Residue edits in a nanobody designed against aspartate 1-decarboxylase

The target is bacterial aspartate 1-decarboxylase: MRWVLRSKIHRATVTEANLHYVGSITIDAALIERVGLWRGERVLVVSNATGVRLETYVIPGARDSGVVCMNGAAAHLIRTGEQIIVMGFELTDTPLEPRVILVDEQNKFVQDLNESNMPRQANEERGEPDQFGG

The starting nanobody, numbered sequentially along its chain, is: AVQLQASGGGFVQPGGSLRLSCAASGFTDDEFTMGWFRQAPGKEREFVSSISWVKGFKNYADSVKGRFTISRDNSKNTVYLQMNSLRAEDTATYYCAKRGPDNYYPGYAYWGQGTQVTVSS

Structure prediction before any mutation:
Amino acid sequence: MRWVLRSKIHRATVTEANLHYVGSITIDAALIERVGLWRGERVLVVSNATGVRLETYVIPGARDSGVVCMNGAAAHLIRTGEQIIVMGFELTDTPLEPRVILVDEQNKFVQDLNESNMPRQANEERGEPDQFGG
Amino acid sequence: AVQLQASGGGFVQPGGSLRLSCAASGFTDDEFTMGWFRQAPGKEREFVSSISWVKGFKNYADSVKGRFTISRDNSKNTVYLQMNSLRAEDTATYYCAKRGPDNYYPGYAYWGQGTQVTVSS
């Protein structure tokens, strides 16, 4: 069995960081449902601002609010306004296609980002610079 | 104790405007989010808008984006919701709410009494 990426939220913005809350990450319920995360699920959180990595668990926040809140000790490491990546993993014997989404600066869904939907880079021809595959 | 007083509701015709206010007191935390929620009879309470206190990060439900504007006045500890281009579906009780701290549980821990908004032709 192998640990593989199952769920990912790209470029979320931390809307609140609070030391007084129970250690967790609060994420808008619409987002966790879209990527297939569960209440209480262990996630890896990475800050694009600092490179900090931490593990915590998910609490659903108000649907469509865009909330992403670092709760408890995690608030020492990742602060309000930082851009983060949230990842969930699965232990499996079979390959799976992860559910990956991009969000905007208000943490609203923008698009799915999976291998079947991502633009492919064009293979370069001799003498041709990089170009996007269409 | 945290107290939230919502006001500014009323009756308005479609296309009209209202401004809701929420005065907050009794809090000591320096980073939090204030939000507006609404509930129509027979429906679940739904998110309308939020503003973070320090950074001023704003968010809106899709159904109100472009029509509603949230703002704050930190000197008065007050959050406002300017509601323009009102529609019948905006009819609801509007609640202001504040996220914690509340004994370890993250979320909107404090709620005002609500103010009624009625949009009818």

All structures and binding outcomes described here are computed predictions, not measurements.

The first variant carries R99→H in binder CDR3 and is predicted to perform far worse than the starting design, which remains the template (the best design so far). R99 forms a salt bridge with target E16, whereas the histidine variant has no reliable bound pose. Histidine is shorter and mostly uncharged, so it probably cannot sustain the pairing.

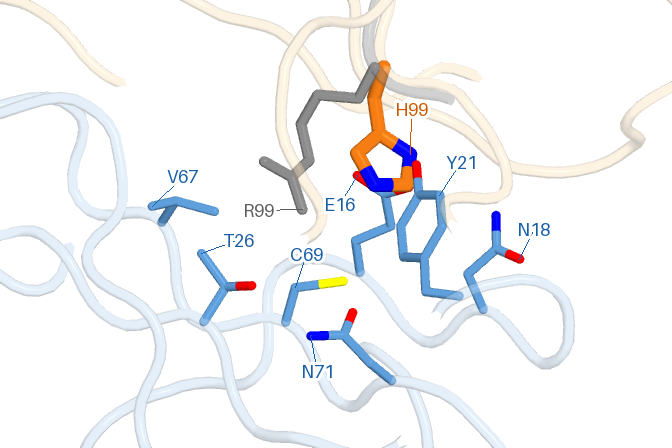
R99→H near target E16 and T26, with the old side chain gray, the new one orange and target residues blue. Only one of the repeated predictions is pictured each time, with dashes for its possible hydrogen bonds; only those that persist from model to model count as bonds in the text.

Binding is next evaluated for N59→K in CDR2, which greatly hurts the predicted interaction. Binder N59 rests against target S65 and hydrogen bonds to its backbone. With lysine, the nanobody's placement becomes uncertain, suggesting that a long, charged side chain fits poorly where a compact amide meets the target's main chain.

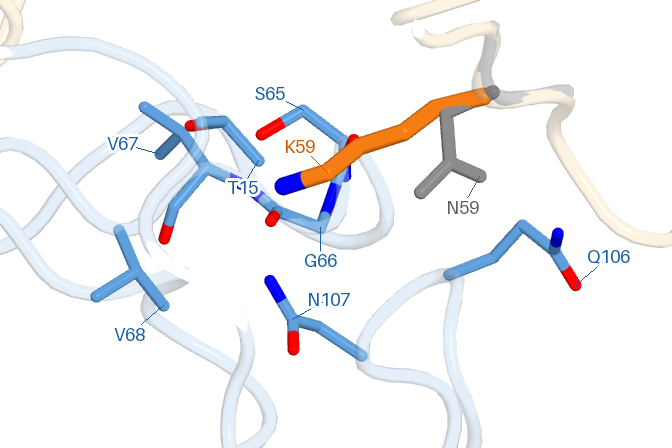
N59→K beside target S65, G66 and Q106.

When E31→D is introduced into CDR1 of the template, predicted binding is sharply weakened. Binder E31 hydrogen bonds to target T80, and no dependable complex emerges with aspartate. The edit keeps the charge but removes a methylene group, so the reach of the carboxylate appears to matter.

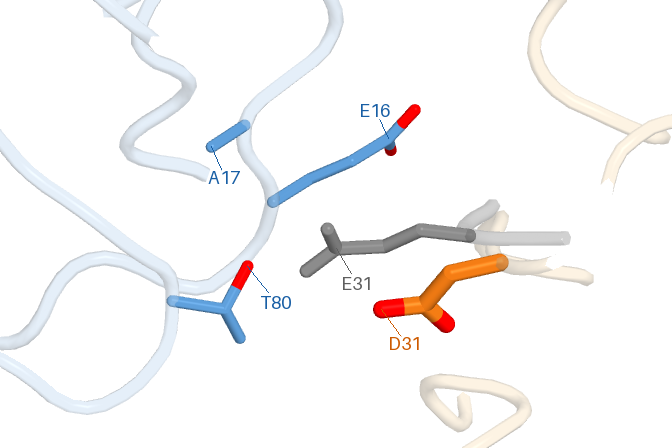
E31→D with target E16, A17 and T80.

The R99→T edit greatly reduces predicted affinity for the target. The arginine that pairs with target E16 is gone, and the binding mode is unresolved. Threonine can form hydrogen bonds, but it presumably lacks the length and positive charge this position needs.

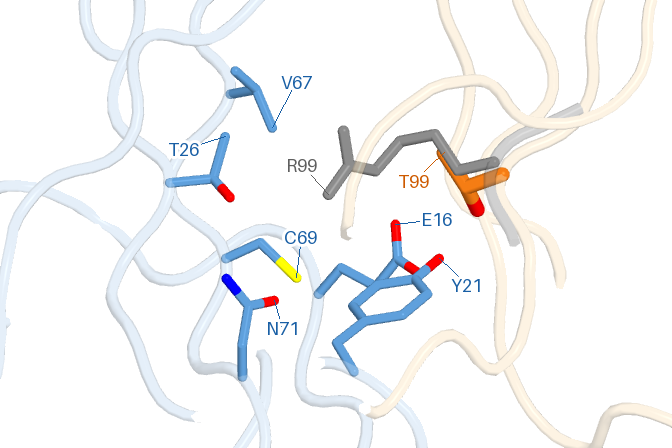
R99→T near target E16, T26 and C69.

Against the target, the P106→G form is predicted to perform on a par with the template and is not carried forward. In CDR3, proline lies against target Y21, I59 and N71, while glycine only grazes target P60, G61 and A62. Binder P101 gains contact with target Y21, which may offset the lost packing.

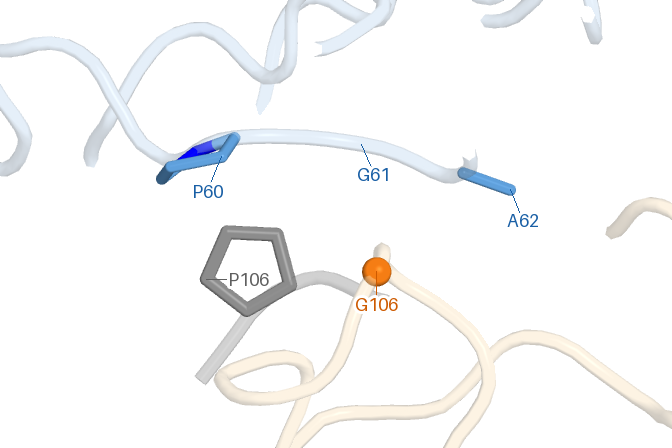
P106→G with target P60, G61 and A62.

Evaluation of Y104→D in CDR3 shows that it hurts predicted binding. Binder Y104 sits against target V22, and their backbones share a hydrogen bond. The aspartate variant cannot be placed with confidence. Although aspartate retains the same backbone groups, its charged side chain is probably a poor neighbor for the nonpolar valine.

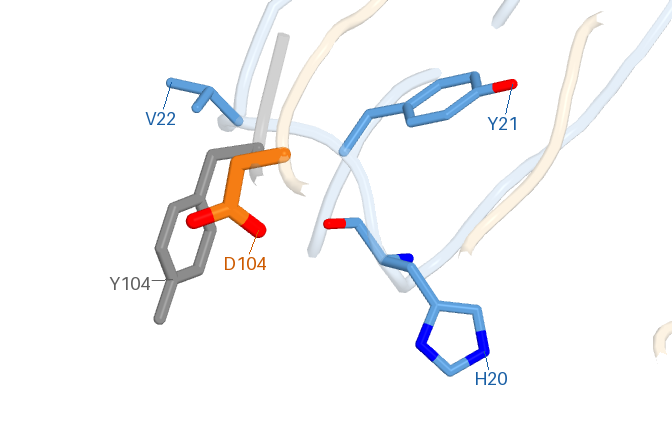
Y104→D beside target H20, Y21 and V22.

When T33→R is introduced into CDR1, modelled binding is severely weakened. Binder T33 hydrogen bonds to target E16, and the arginine variant has no well-defined pose. A positive charge might seem suited to this glutamate, but binder R99 already pairs with it, and a second arginine may bring crowding and repulsion.

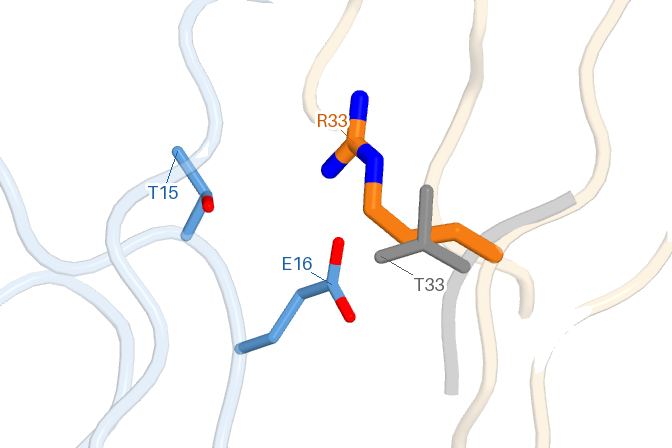
T33→R next to target T15 and E16.

The F57→L edit in CDR2 enhances predicted affinity, and this variant becomes the template. Phenylalanine presses against target T15, whereas leucine only brushes target V14, T15 and T80. Elsewhere, binder K65 gains a hydrogen bond to target Q106. The smaller side chain may let the neighboring binder surface settle more favorably, despite making less contact itself.

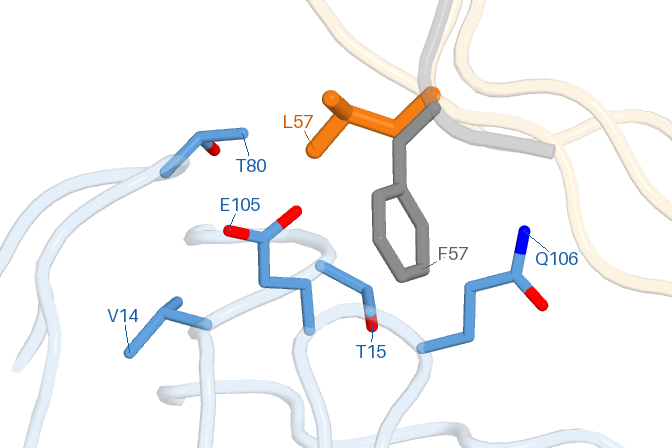
F57→L with target V14, T15, T80 and Q106.

The S50→F form, edited in CDR2, is predicted to perform worse than this new template. Binder S50 makes only glancing contact with target S65, and phenylalanine leaves the bound arrangement in doubt. There may be too little room here for an aromatic ring, since a light contact need not indicate a cavity.

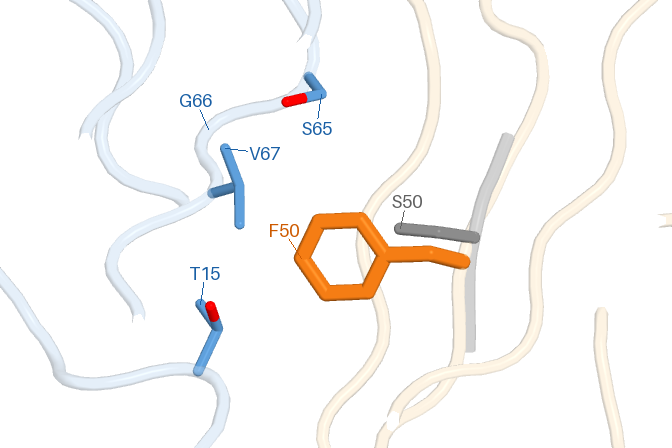
S50→F near target S65, G66 and V67.

Binding is evaluated for T33→L, which is expected to hurt it badly. The edit removes the hydroxyl available for hydrogen bonding to target E16, and no reliable pose is found. Together with the arginine result, this suggests that binder position 33 needs a small polar side chain.

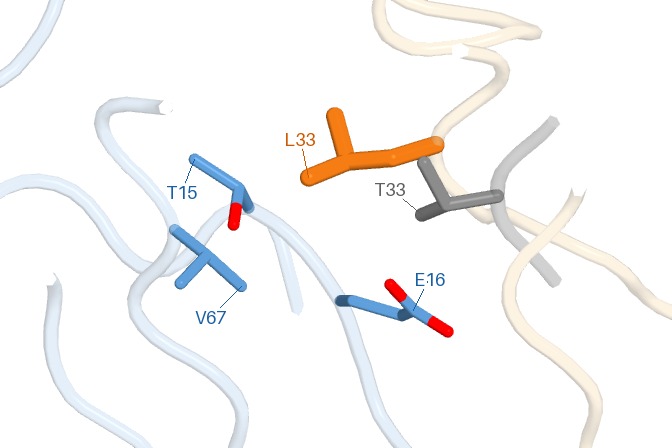
T33→L with target T15, E16 and V67.

When N103→Y is introduced into CDR3, predicted binding is improved, and the edit joins F57→L in the template. Asparagine has no persistent target contact. Tyrosine lies against target Y21 and V22 and forms a backbone-to-backbone hydrogen bond with V22. This added packing and main-chain pairing apparently outweigh the loss of contact between binder P101 and target H20.

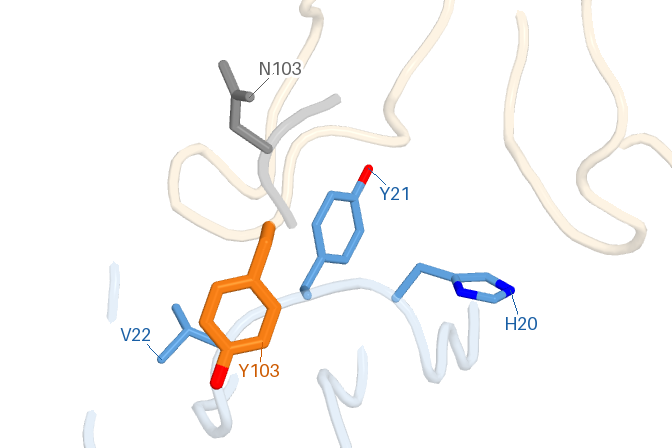
N103→Y beside target H20, Y21 and V22.

The L57→I edit reduces predicted affinity, so leucine is retained. Leucine lightly touches target V14, T15, T80 and G81, while isoleucine packs against target T15, as phenylalanine does. Both residues that lean on T15 fare worse than leucine, which suggests that shape matters here, although the contacts alone do not establish why.

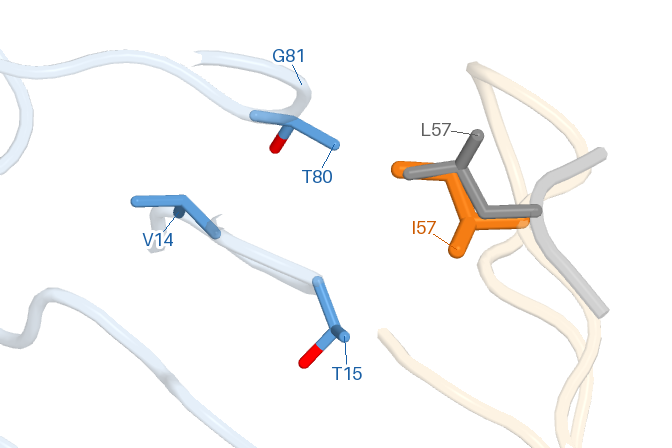
L57→I among target V14, T15, T80 and G81.

Against the target, the S52→N form is predicted to perform far better than the template and replaces it. In CDR2, serine scarcely reaches target T15, whereas asparagine hydrogen bonds to that residue's backbone. The longer amide probably spans a gap that the hydroxyl cannot. The gain comes despite the loss of a hydrogen bond from binder K55 to the backbone of target T80.

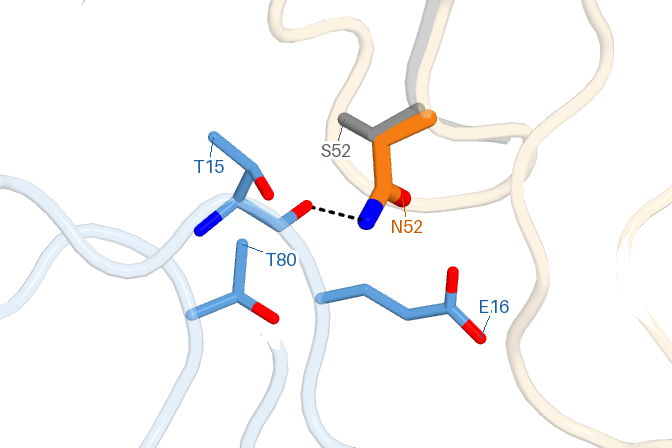
S52→N with target T15, E16 and T80.

Evaluation of G100→F in CDR3 shows a large loss of predicted binding. The glycine backbone hydrogen bonds to target Y21, but phenylalanine only skims target N18 and Y21. Binder Y103 also loses its packing with target Y21 and its backbone bond to V22, and binder P106 loses a backbone hydrogen bond to target T26. The bulky ring probably displaces much of the loop.

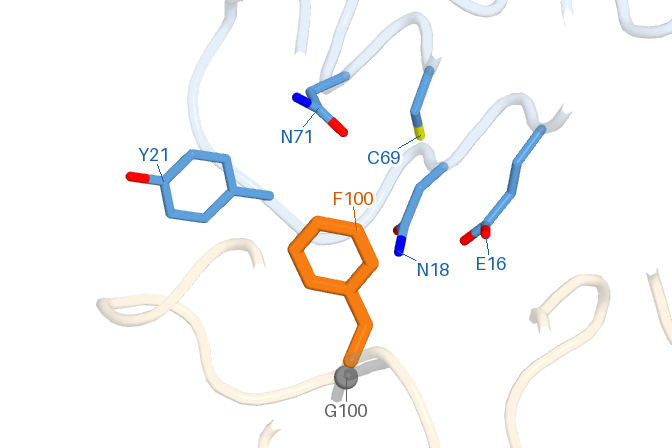
G100→F near target N18 and Y21.

When N59→Y is introduced into the template, computed binding is greatly weakened. In this template, binder N59 hydrogen bonds to the backbones of target S65 and Q106, and tyrosine exchanges those bonds for packing against target T15 and Q106. As with lysine, a larger residue seems unable to reproduce the geometry of the amide.

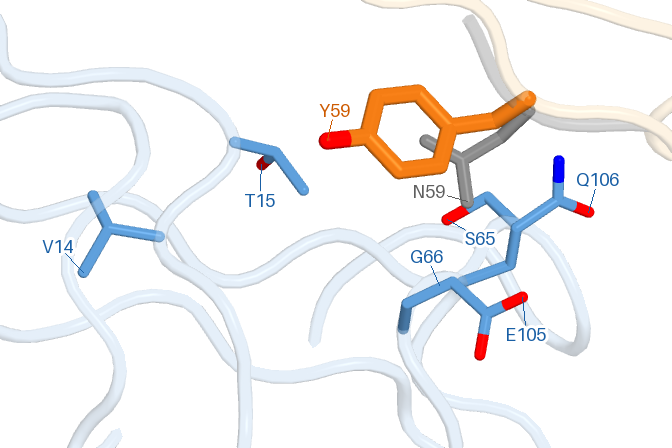
N59→Y with target T15, S65 and Q106.

The G107→L edit in CDR3 sharply reduces predicted affinity. Glycine has marginal contact with target Y21, and leucine has similarly faint contact with target P60 and G61. The clearer changes lie nearby, where the backbone hydrogen bonds from binder Y103 to target V22 and from binder P106 to target T26 disappear. Glycine may permit the loop shape that supports these bonds.

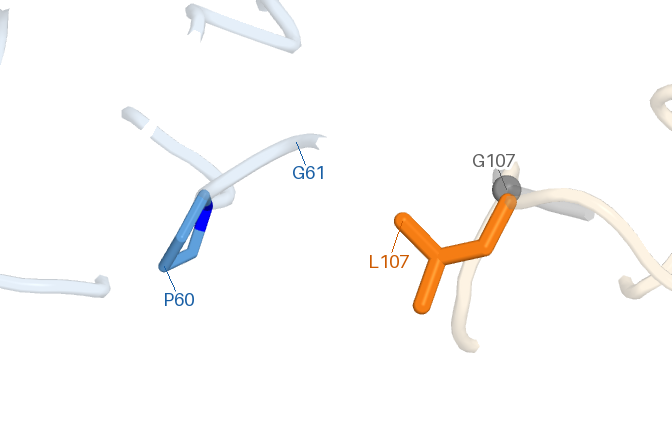
G107→L beside target P60 and G61.

The R99→G form is predicted to perform far worse than the template. Binder R99 here combines its salt bridge to target E16 with a hydrogen bond to target T26 and packing against target C69. Without the side chain, no convincing complex is obtained. The histidine, threonine and glycine results all point to a need for arginine's reach and charge.

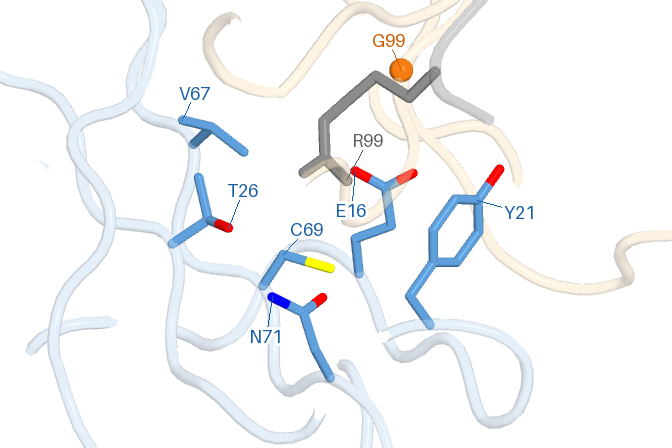
R99→G near target E16, T26 and C69.

Binding is evaluated for Y103→F, which is predicted neither to help nor to hurt, and the template keeps tyrosine. Phenylalanine preserves both the packing against target Y21 and V22 and the backbone hydrogen bond with V22. The tyrosine hydroxyl therefore appears dispensable, with the ring and main chain supplying the useful contacts.

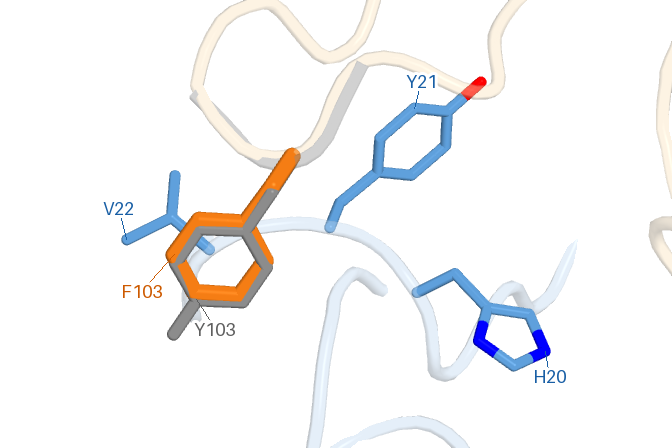
Y103→F with target H20, Y21 and V22.

The best design overall combines F57→L, N103→Y and S52→N, and is predicted to bind far better than the starting nanobody, with a confidently modelled interface. Its sequence is: AVQLQASGGGFVQPGGSLRLSCAASGFTDDEFTMGWFRQAPGKEREFVSSINWVKGLKNYADSVKGRFTISRDNSKNTVYLQMNSLRAEDTATYYCAKRGPDYYYPGYAYWGQGTQVTVSS

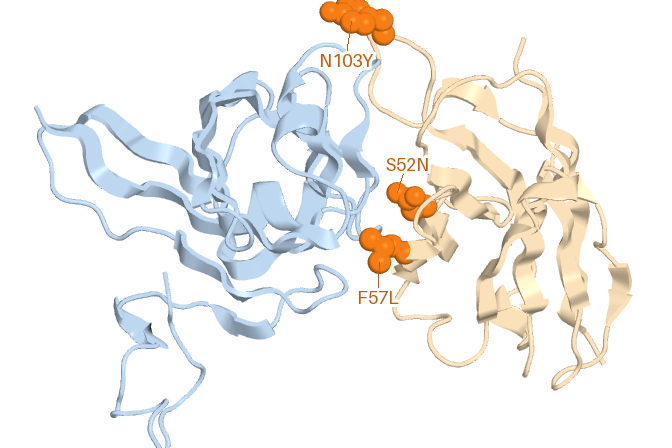
The final complex, with the target pale blue, the binder pale orange and the side chains changed by S52→N, F57→L and N103→Y as orange spheres.

The predictions favor a binder that engages target E16 with a long, positive arginine at position 99 and a small, hydroxyl-bearing threonine at 33. They also favor polar side chains of matched length: glutamate at binder position 31 to reach target T80, asparagine at 52 for the backbone of target T15, and asparagine at 59 for the backbones of target S65 and Q106. For packing, they prefer an aromatic ring at binder position 103 against target Y21 and V22, and leucine over phenylalanine or isoleucine at 57, which ends up against target T80. Binder F37, F47, K55, K58 and Y60 also contact the target, but their preferences are untested.

Within CDR3, the predictions favor keeping glycine at 100 and 107, while proline at 106 can give way to glycine, at least in the starting design. They disfavor shortening residues 31 or 99, placing bulky side chains at 33, 50, 59, 100 or 107, and introducing aspartate at 104.